How does a binder grip a mostly helical surface where small alanines and larger nonpolar side chains lie among glutamines and acidic residues? Covering the nonpolar groups is favorable, but any polar group buried with them needs a partner to replace the water it loses. This is the problem that a site on a TonB-dependent receptor from Pasteurellaceae poses for a nanobody. All structures and binding effects here are computed, not measured, and may be mistaken.

Target sequence, possibly one domain of the receptor: MKKILLLASFSVFSASAMAEDFHQNCVDYFKAIEESKDMPAESKKMMLDTIKPQFAALPKEAQAEACKQALADLKESAKEE

Starting nanobody: QVQLQESGGGLVQAGGSLRLSCAASGSVFSDNRRTWYRQAPGKQREWVATMFIMGYPTYASSVEGRFTLSRDNAKNTVYLQMNSLKPEDTAVYYCNLLQGSTQYWGQGTQVTVSS

Backbone model:
Amino acid sequence: MKKILLLASFSVFSASAMAEDFHQNCVDYFKAIEESKDMPAESKKMMLDTIKPQFAALPKEAQAEACKQALADLKESAKEE
Amino acid sequence: QVQLQESGGGLVQAGGSLRLSCAASGSVFSDNRRTWYRQAPGKQREWVATMFIMGYPTYASSVEGRFTLSRDNAKNTVYLQMNSLKPEDTAVYYCNLLQGSTQYWGQGTQVTVSS
């Protein structure tokens, strides 16, 4: 039986999602970095490439707490200016 | 190939302080993430604090305000200053180092807080 695998052939998740589930707090933190206007796109990509593996290596409960703090710190830094 | 040596554990009365050290040797990258975990008898290992590359140190809510991370790059050593210790802080404390995609673990240091 031939399935409609065009969706599967377009499964580029491996390019964008590495099949890893981050805690939602980390998803929010990474998105806030991506949406920041304080740095050029190349700098955002370098930062995200550096920090994502570090958070992925933490247990999910640690991700929840660490990313919540990181997002709060990012928001506080933007406010102080 | 990285070796981690924790030290500074011991017996202390509640309200006291200890400073743990995590010294790294071997093929250590200049940029590496350091994390402290702890495990009390009969419990699962829990995250305590992380010194991130490109970021602020972060802490589990149970220790925030009482524990502080610092780093001495010349010695490849991360410190955990533990103040206002409570009996529930009693555990073996483990240092973890992440560089690239590889994690390394120390043997742990015992912290005992008596009431």
């Amino acid at each position: 039986m031939k399935k409609i695998l065009l969706l599967a052939s377009f499964s580029v998740f491996s390019a964008s999602a590495m099949a890893e589930d981050f805690h939602q707090n980390c998803v929010d933190y990474f998105k806030a970095i991506e949406e920041s206007k304080d740095m050029p796109a190349e700098s955002k990509k370098m930062m995200l490439d550096t920090i994502k593996p570090q958070f992925a290596a933490l247990p999910k409960e640690a991700q929840a707490e660490a990313c919540k703090q990181a997002l709060a710190d990012l928001k506080e830094s933007a406010k102080e200016e | 190939q990285v070796q981690l040596q924790e030290s500074g554990g011991g017996l202390v009365q509640a309200g006291g302080s200890l400073r743990l050290s995590c010294a790294a040797s071997g093929s250590v990258f200049s940029d590496n993430r350091r994390t402290w975990y702890r495990q009390a008898p009969g419990k699962q290992r829990e995250w305590v604090a992380t010194m991130f590359i490109m970021g602020y140190p972060t802490y589990a809510s149970s220790v925030e305000g009482r524990f502080t991370l610092s780093r001495d790059n010349a010695k490849n050593t991360v410190y955990l200053q533990m103040n206002s210790l409570k009996p529930e802080d009693t555990a073996v404390y483990y240092c973890n180092l992440l560089q690239g995609s590889t994690q390394y673990w120390g043997q742990g240091t015992q912290v005992t807080v008596s009431s």

Numbering runs sequentially along each chain, not by an antibody scheme. Each step mutates the parent sequence, meaning the best design so far, and is compared with it.

Q: In the binder's CDR2, Phe52 rests against target Gln54, Phe55, Leu58 and Ala66, while Gln103 in CDR3 grazes target Ala57. What does F52I+Q103L do?

A: It is expected to hurt badly, and the variant has no reliable bound structure. A branched isoleucine may not fill the ring's space, although either mutation could be responsible.

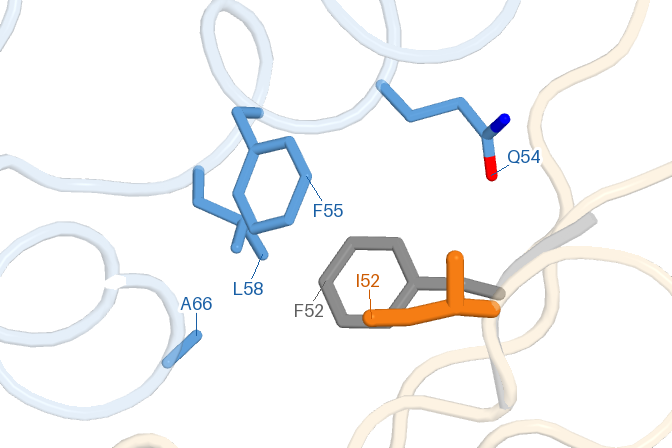
F52I overlaid on the parent's pose, with the old side chain gray, the new one orange, and target Gln54, Phe55, Leu58 and Ala66 blue. Here and below, any dashes link polar atoms that lie close in one sampled model; the description keeps to bonds found in a majority of the models.

Q: Binder Arg33, in CDR1, lies against target Gln54 and hydrogen-bonds to its backbone. How does R33L+F52M fare, replacing both this residue and the ring beside target Phe55?

A: The variant is a poorer predicted binder, with an uncertain placement. Leucine's side chain cannot make arginine's hydrogen bond and methionine lacks a flat aromatic face, so either loss might matter.

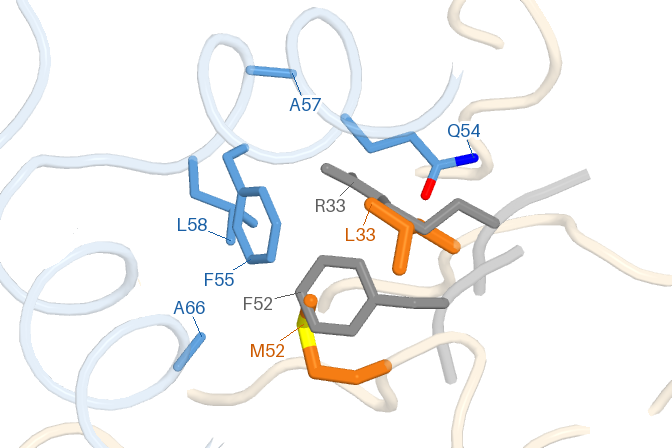
R33L+F52M near target Gln54, Phe55, Ala57, Leu58 and Ala66.

Q: What if the same two binder residues, both touching target Gln54, change through R33V+F52E?

A: By the model, this design is far less likely to bind. Its contacts cannot be trusted, but burying a carboxylate beside target Phe55 and Leu58 would probably be costly.

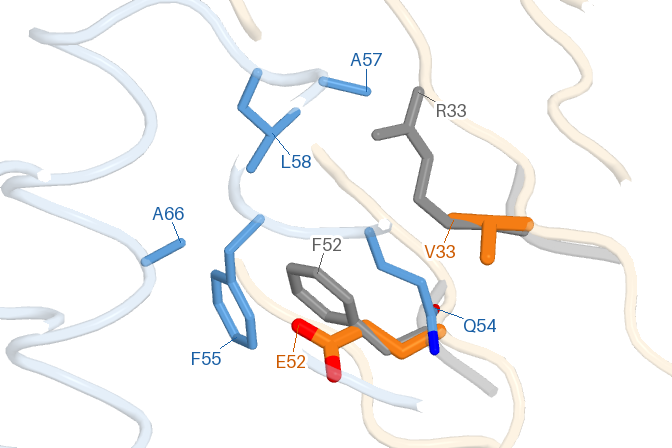
R33V+F52E superimposed on the parent's pose, beside target Gln54, Phe55, Leu58 and Ala66.

Q: Binder Tyr56, in CDR2, leans on target Asp73. What follows from F52L+Y56V, which swaps this ring and the one against target Phe55 for aliphatic groups?

A: The result is a much poorer predicted binder with no dependable pose. Every variant lacking binder Phe52 has fallen behind, which suggests that its ring matters, though it is never changed alone.

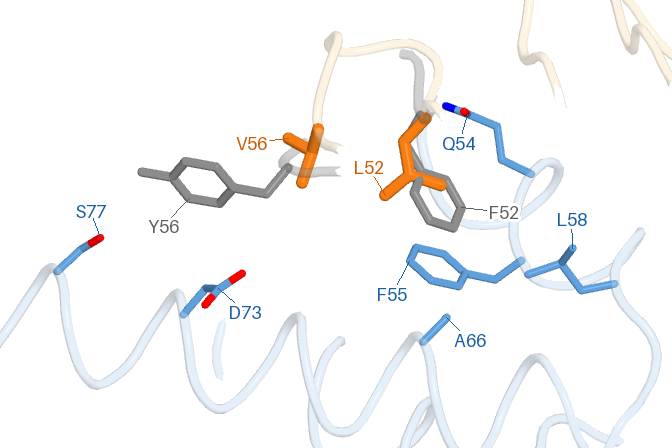
F52L+Y56V overlaid on the parent's pose, with target Gln54, Phe55, Leu58, Ala66 and Asp73.

Q: Binder Ile53 touches target Thr50 and Gln54 and hydrogen-bonds to the latter through its backbone. The backbone of binder Tyr59, also in CDR2, bonds to target Gln69. What about I53M+Y59H?

A: This pair is expected to hurt greatly, and no clear binding mode emerges. Backbone bonds could in principle survive both mutations, so the contacts leave the cause open.

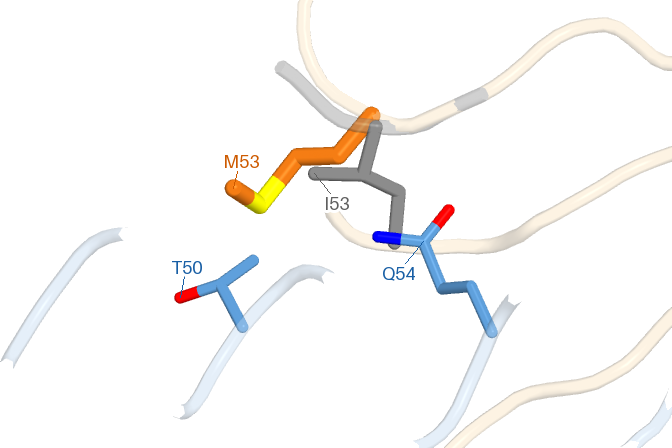
I53M placed on the parent's pose, next to target Thr50 and Gln54.

Q: The binder's Thr35, in CDR1, just reaches target Leu58, and its Leu98, in CDR3, sits against target Gln54. What is the effect of T35I+L98V?

A: Binding becomes far less likely, by the model, and the complex is unsettled. Isoleucine may crowd its neighbors, or the shorter valine may fall short of the target. The starting design remains the parent sequence.

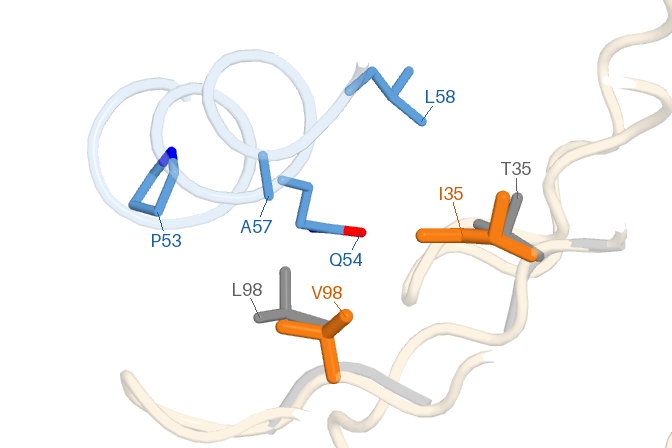
T35I+L98V overlaid on the parent's pose, with target Pro53, Gln54, Ala57 and Leu58.

Q: Binder Arg33 and Leu98 both meet target Gln54, and binder Tyr56 meets target Asp73. How does R33M+Y56F+L98Y compare?

A: It is a better predicted binder and becomes the parent sequence. Binder Met33 gives up the hydrogen bond but covers target Gln54 and Leu58, binder Phe56 settles on target Ala70, and binder Tyr98 spans target Pro53, Gln54 and Ala57. Binder Met54 loses touch with target Met47. Broader nonpolar coverage plausibly outweighs the losses, but no single mutation can take the credit.

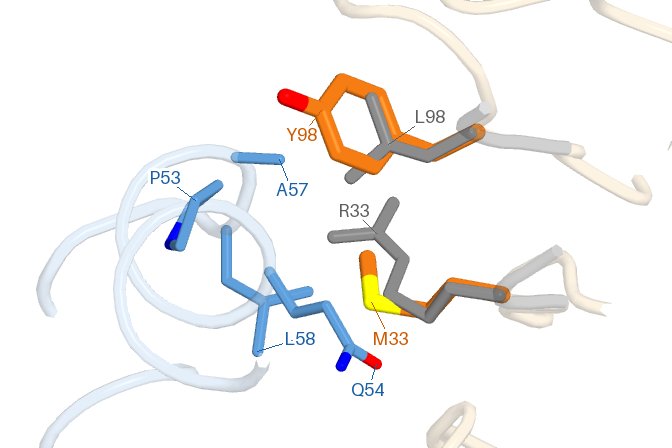
R33M+L98Y beside target Pro53, Gln54, Ala57 and Leu58.

Q: With binder Met33 on target Gln54 and Leu58, and binder Thr35 skimming that leucine, what does M33Y+T35Y do?

A: It is expected to hurt severely. No trustworthy pose remains, perhaps because two large rings overfill the space beside target Leu58.

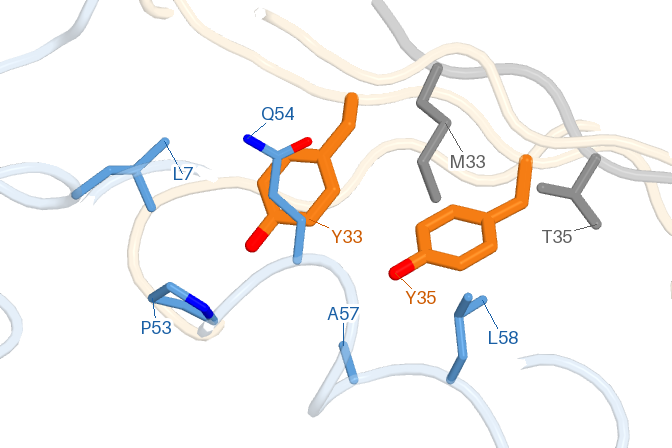
M33Y+T35Y with target Pro53, Gln54, Ala57 and Leu58.

Q: In the binder's CDR2, Met54 contacts target Thr50, and Thr58 contacts target Ala66 and Gln69. What comes of M54F+T58A?

A: The variant is more likely to bind, by the model, and both mutations are carried forward. Binder Phe54 reaches target Ile51 as well as Thr50, while binder Ala58 keeps only target Ala66. The ring may bury more nonpolar surface, and the methyl group may fit the helix more comfortably, but this step cannot separate the two.

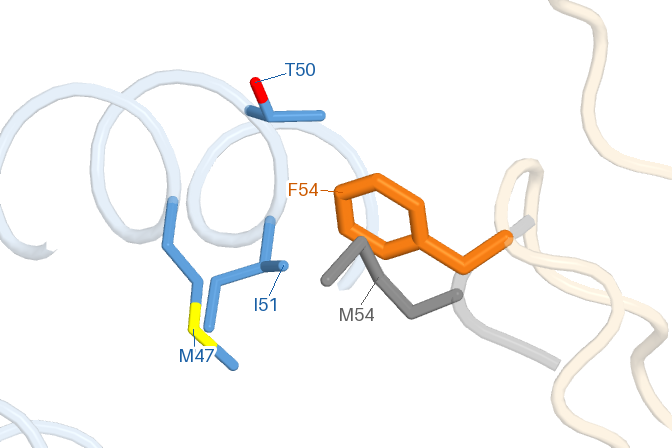
M54F near target Met47, Thr50 and Ile51.

Q: Binder Ile53 presses against target Gln54 and holds it with a backbone hydrogen bond. What does I53S do alone?

A: It is expected to help, and it joins the parent sequence. Binder Ser53 keeps the backbone bond and adds a side-chain hydrogen bond to the same glutamine, while binder Phe56 gains contact with target Gln69. A small hydroxyl-bearing side chain probably suits the polar amide better than hydrocarbon does.

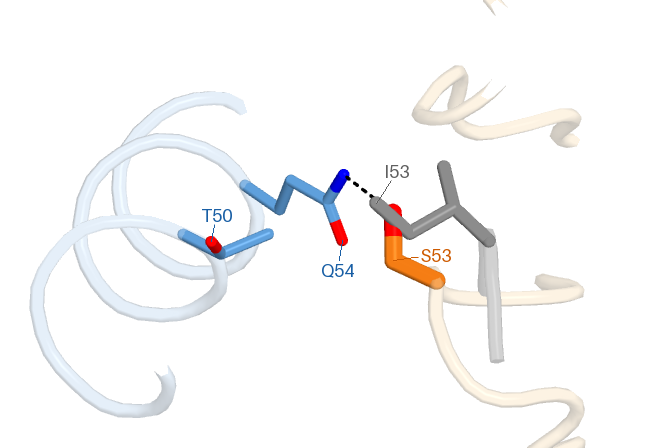
I53S beside target Thr50 and Gln54.

Q: Binder Ala58 sits on target Ala66, and binder Tyr98 lies across target Pro53, Gln54 and Ala57. How does A58G+Y98W fare?

A: It gives a poorer predicted binder. Tryptophan covers the same residues as tyrosine, while glycine only brushes target Ala66 and Gln69. Binder Phe56 trades target Gln69 for Phe55, and binder Ser61 loses its hydrogen bond to target Glu65. Removing the methyl group may loosen this edge, with no new partner for the larger ring to compensate.

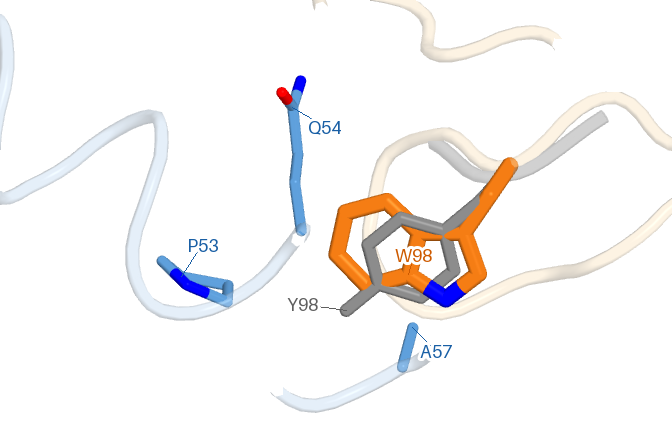
Y98W against target Pro53, Gln54 and Ala57.

Q: Binder Phe29, in CDR1, makes no lasting contact with the target. What does F29V change?

A: Predicted binding is about the same, and the parent sequence stays. Valine finds no steady partner either, which likely explains the indifference.

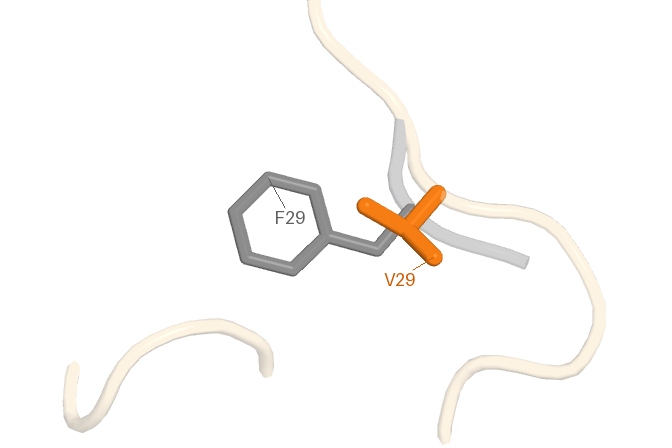
F29V, with no target residue near enough to draw.

Q: What about A58V+Y98R, at the binder's alanine on target Ala66 and its tyrosine over target Pro53, Gln54 and Ala57?

A: By the model, the variant is less likely to bind. Valine touches target Ala66 and Gln69, while arginine bonds to the backbone of target Pro53 and keeps Ala57 but leaves Gln54. Binder Phe54 picks up that glutamine, yet binder Phe52 loses target Ala66. Target Glu65 loses its bond to binder Ser61 and now has binder Glu64 nearby. Shifted packing and repulsion between these acids could both contribute.

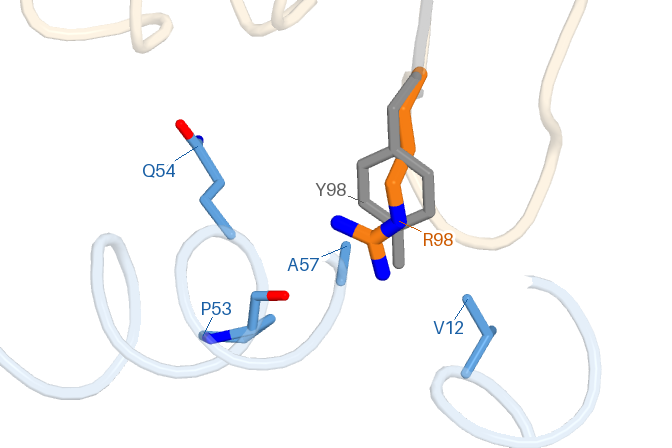
Y98R with the parent laid onto the new pose, near target Val12, Pro53, Gln54 and Ala57.

Q: Binder Met33 covers target Gln54 and Leu58, whereas binder Pro57, in CDR2, hardly reaches target Gln69. What follows from M33H+P57T?

A: The pair is expected to hurt a great deal. Histidine retains only target Gln54, and threonine is as marginal as proline. Such modest contact changes do not explain so large a drop.

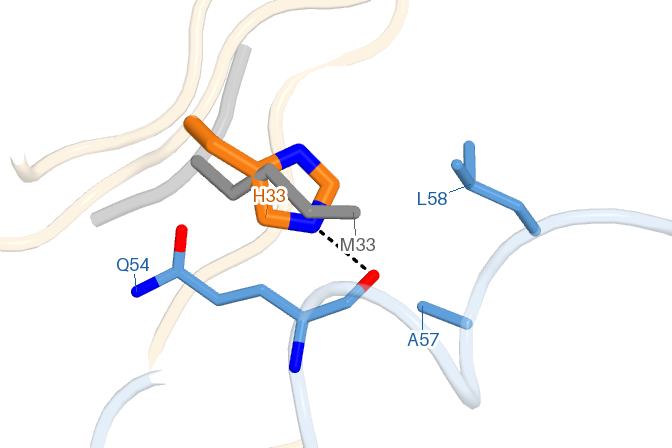
M33H beside target Gln54, Ala57 and Leu58.

Q: Binder Ser53 hydrogen-bonds to target Gln54 through both backbone and side chain. What happens when S53T adds a methyl group?

A: The design becomes a poorer predicted binder. Those bonds survive, but binder Phe56 loses target Gln69, and binder Ser61 loses its bond to target Glu65. The branch may nudge CDR2 enough to disturb contacts farther along.

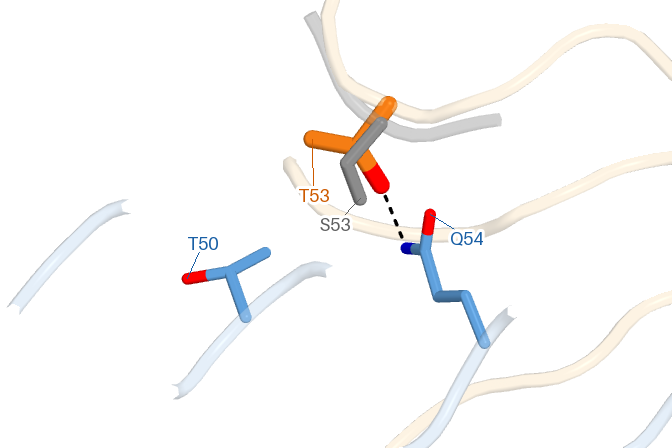
S53T next to target Thr50 and Gln54.

Q: Binder Phe29 has no steady partner, and binder Met33 lies on target Gln54 and Leu58. How does F29L+M33A compare?

A: It is about as likely to bind, by the model, and is not kept. Leucine makes no lasting contact, alanine touches only target Gln54, and binder Asp31 gains target Thr50. Methionine's reach to target Leu58 seems dispensable, or else the new contact offsets its loss.

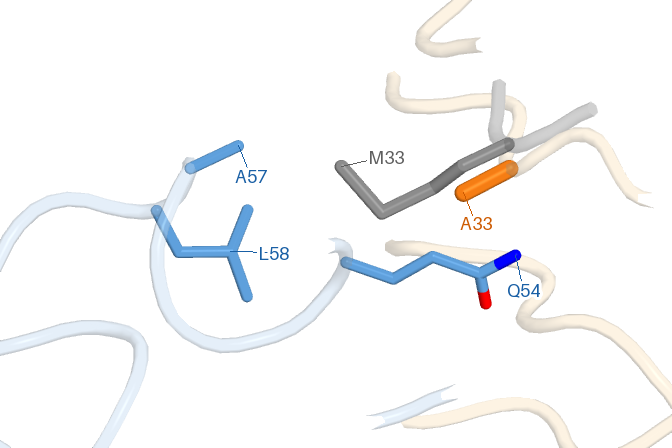
M33A near target Gln54, Ala57 and Leu58.

Q: Binder Pro57 grazes target Gln69, and binder Tyr59 hydrogen-bonds to it through the backbone. What does P57N+Y59T do?

A: It is expected to help, and both mutations are kept. Asparagine still only grazes the glutamine, and threonine preserves the backbone bond, so these contacts do not explain the gain. A change in loop shape or flexibility is one possibility.

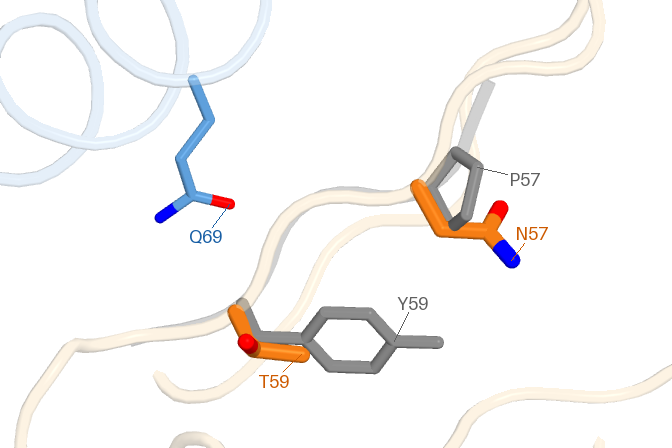
P57N+Y59T beside target Gln69.

This design is the best overall, and a far better predicted binder than the start. It carries R33M+I53S+M54F+Y56F+P57N+T58A+Y59T+L98Y, and its interface is modelled with confidence.

Final sequence: QVQLQESGGGLVQAGGSLRLSCAASGSVFSDNMRTWYRQAPGKQREWVATMFSFGFNATASSVEGRFTLSRDNAKNTVYLQMNSLKPEDTAVYYCNLYQGSTQYWGQGTQVTVSS

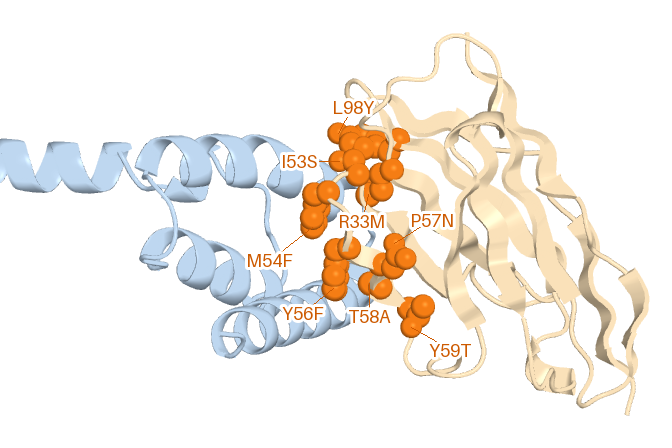
The whole final complex, with the target pale blue, the binder pale orange and the side chains that differ from the start as orange spheres.

The predictions favor aromatic side chains spread across this target's helical surface. Binder Phe52 is central, against target Gln54, Phe55, Leu58 and Ala66. Around it, binder Phe54 covers target Ile51 and Phe55, binder Phe56 covers target Gln69, Ala70 and Asp73, and binder Tyr98 covers target Pro53, Gln54 and Ala57. In the binder's unaltered framework, Tyr37 meets target Pro59, and Trp47 meets target Ala62, Glu65 and Ala66.

They also favor hydrogen-bond partners for the target's polar groups: binder Ser53 for Gln54, the backbone of binder Thr59 for Gln69, binder Ser61 for Glu65, and binder Gln103 for the backbone of Ala57. Elsewhere on the binder, the favored design has asparagine at 57, alanine at 58 and methionine at 33, where alanine also appears tolerated.

The clearest thing to avoid is a branched side chain at binder position 53, where serine is predicted to beat both isoleucine and threonine. With less certainty, because these mutations come in pairs, the predictions also disfavor replacing binder Phe52, enlarging position 35, putting a ring at 33, using glycine or valine at 58, and using valine, tryptophan or arginine at 98.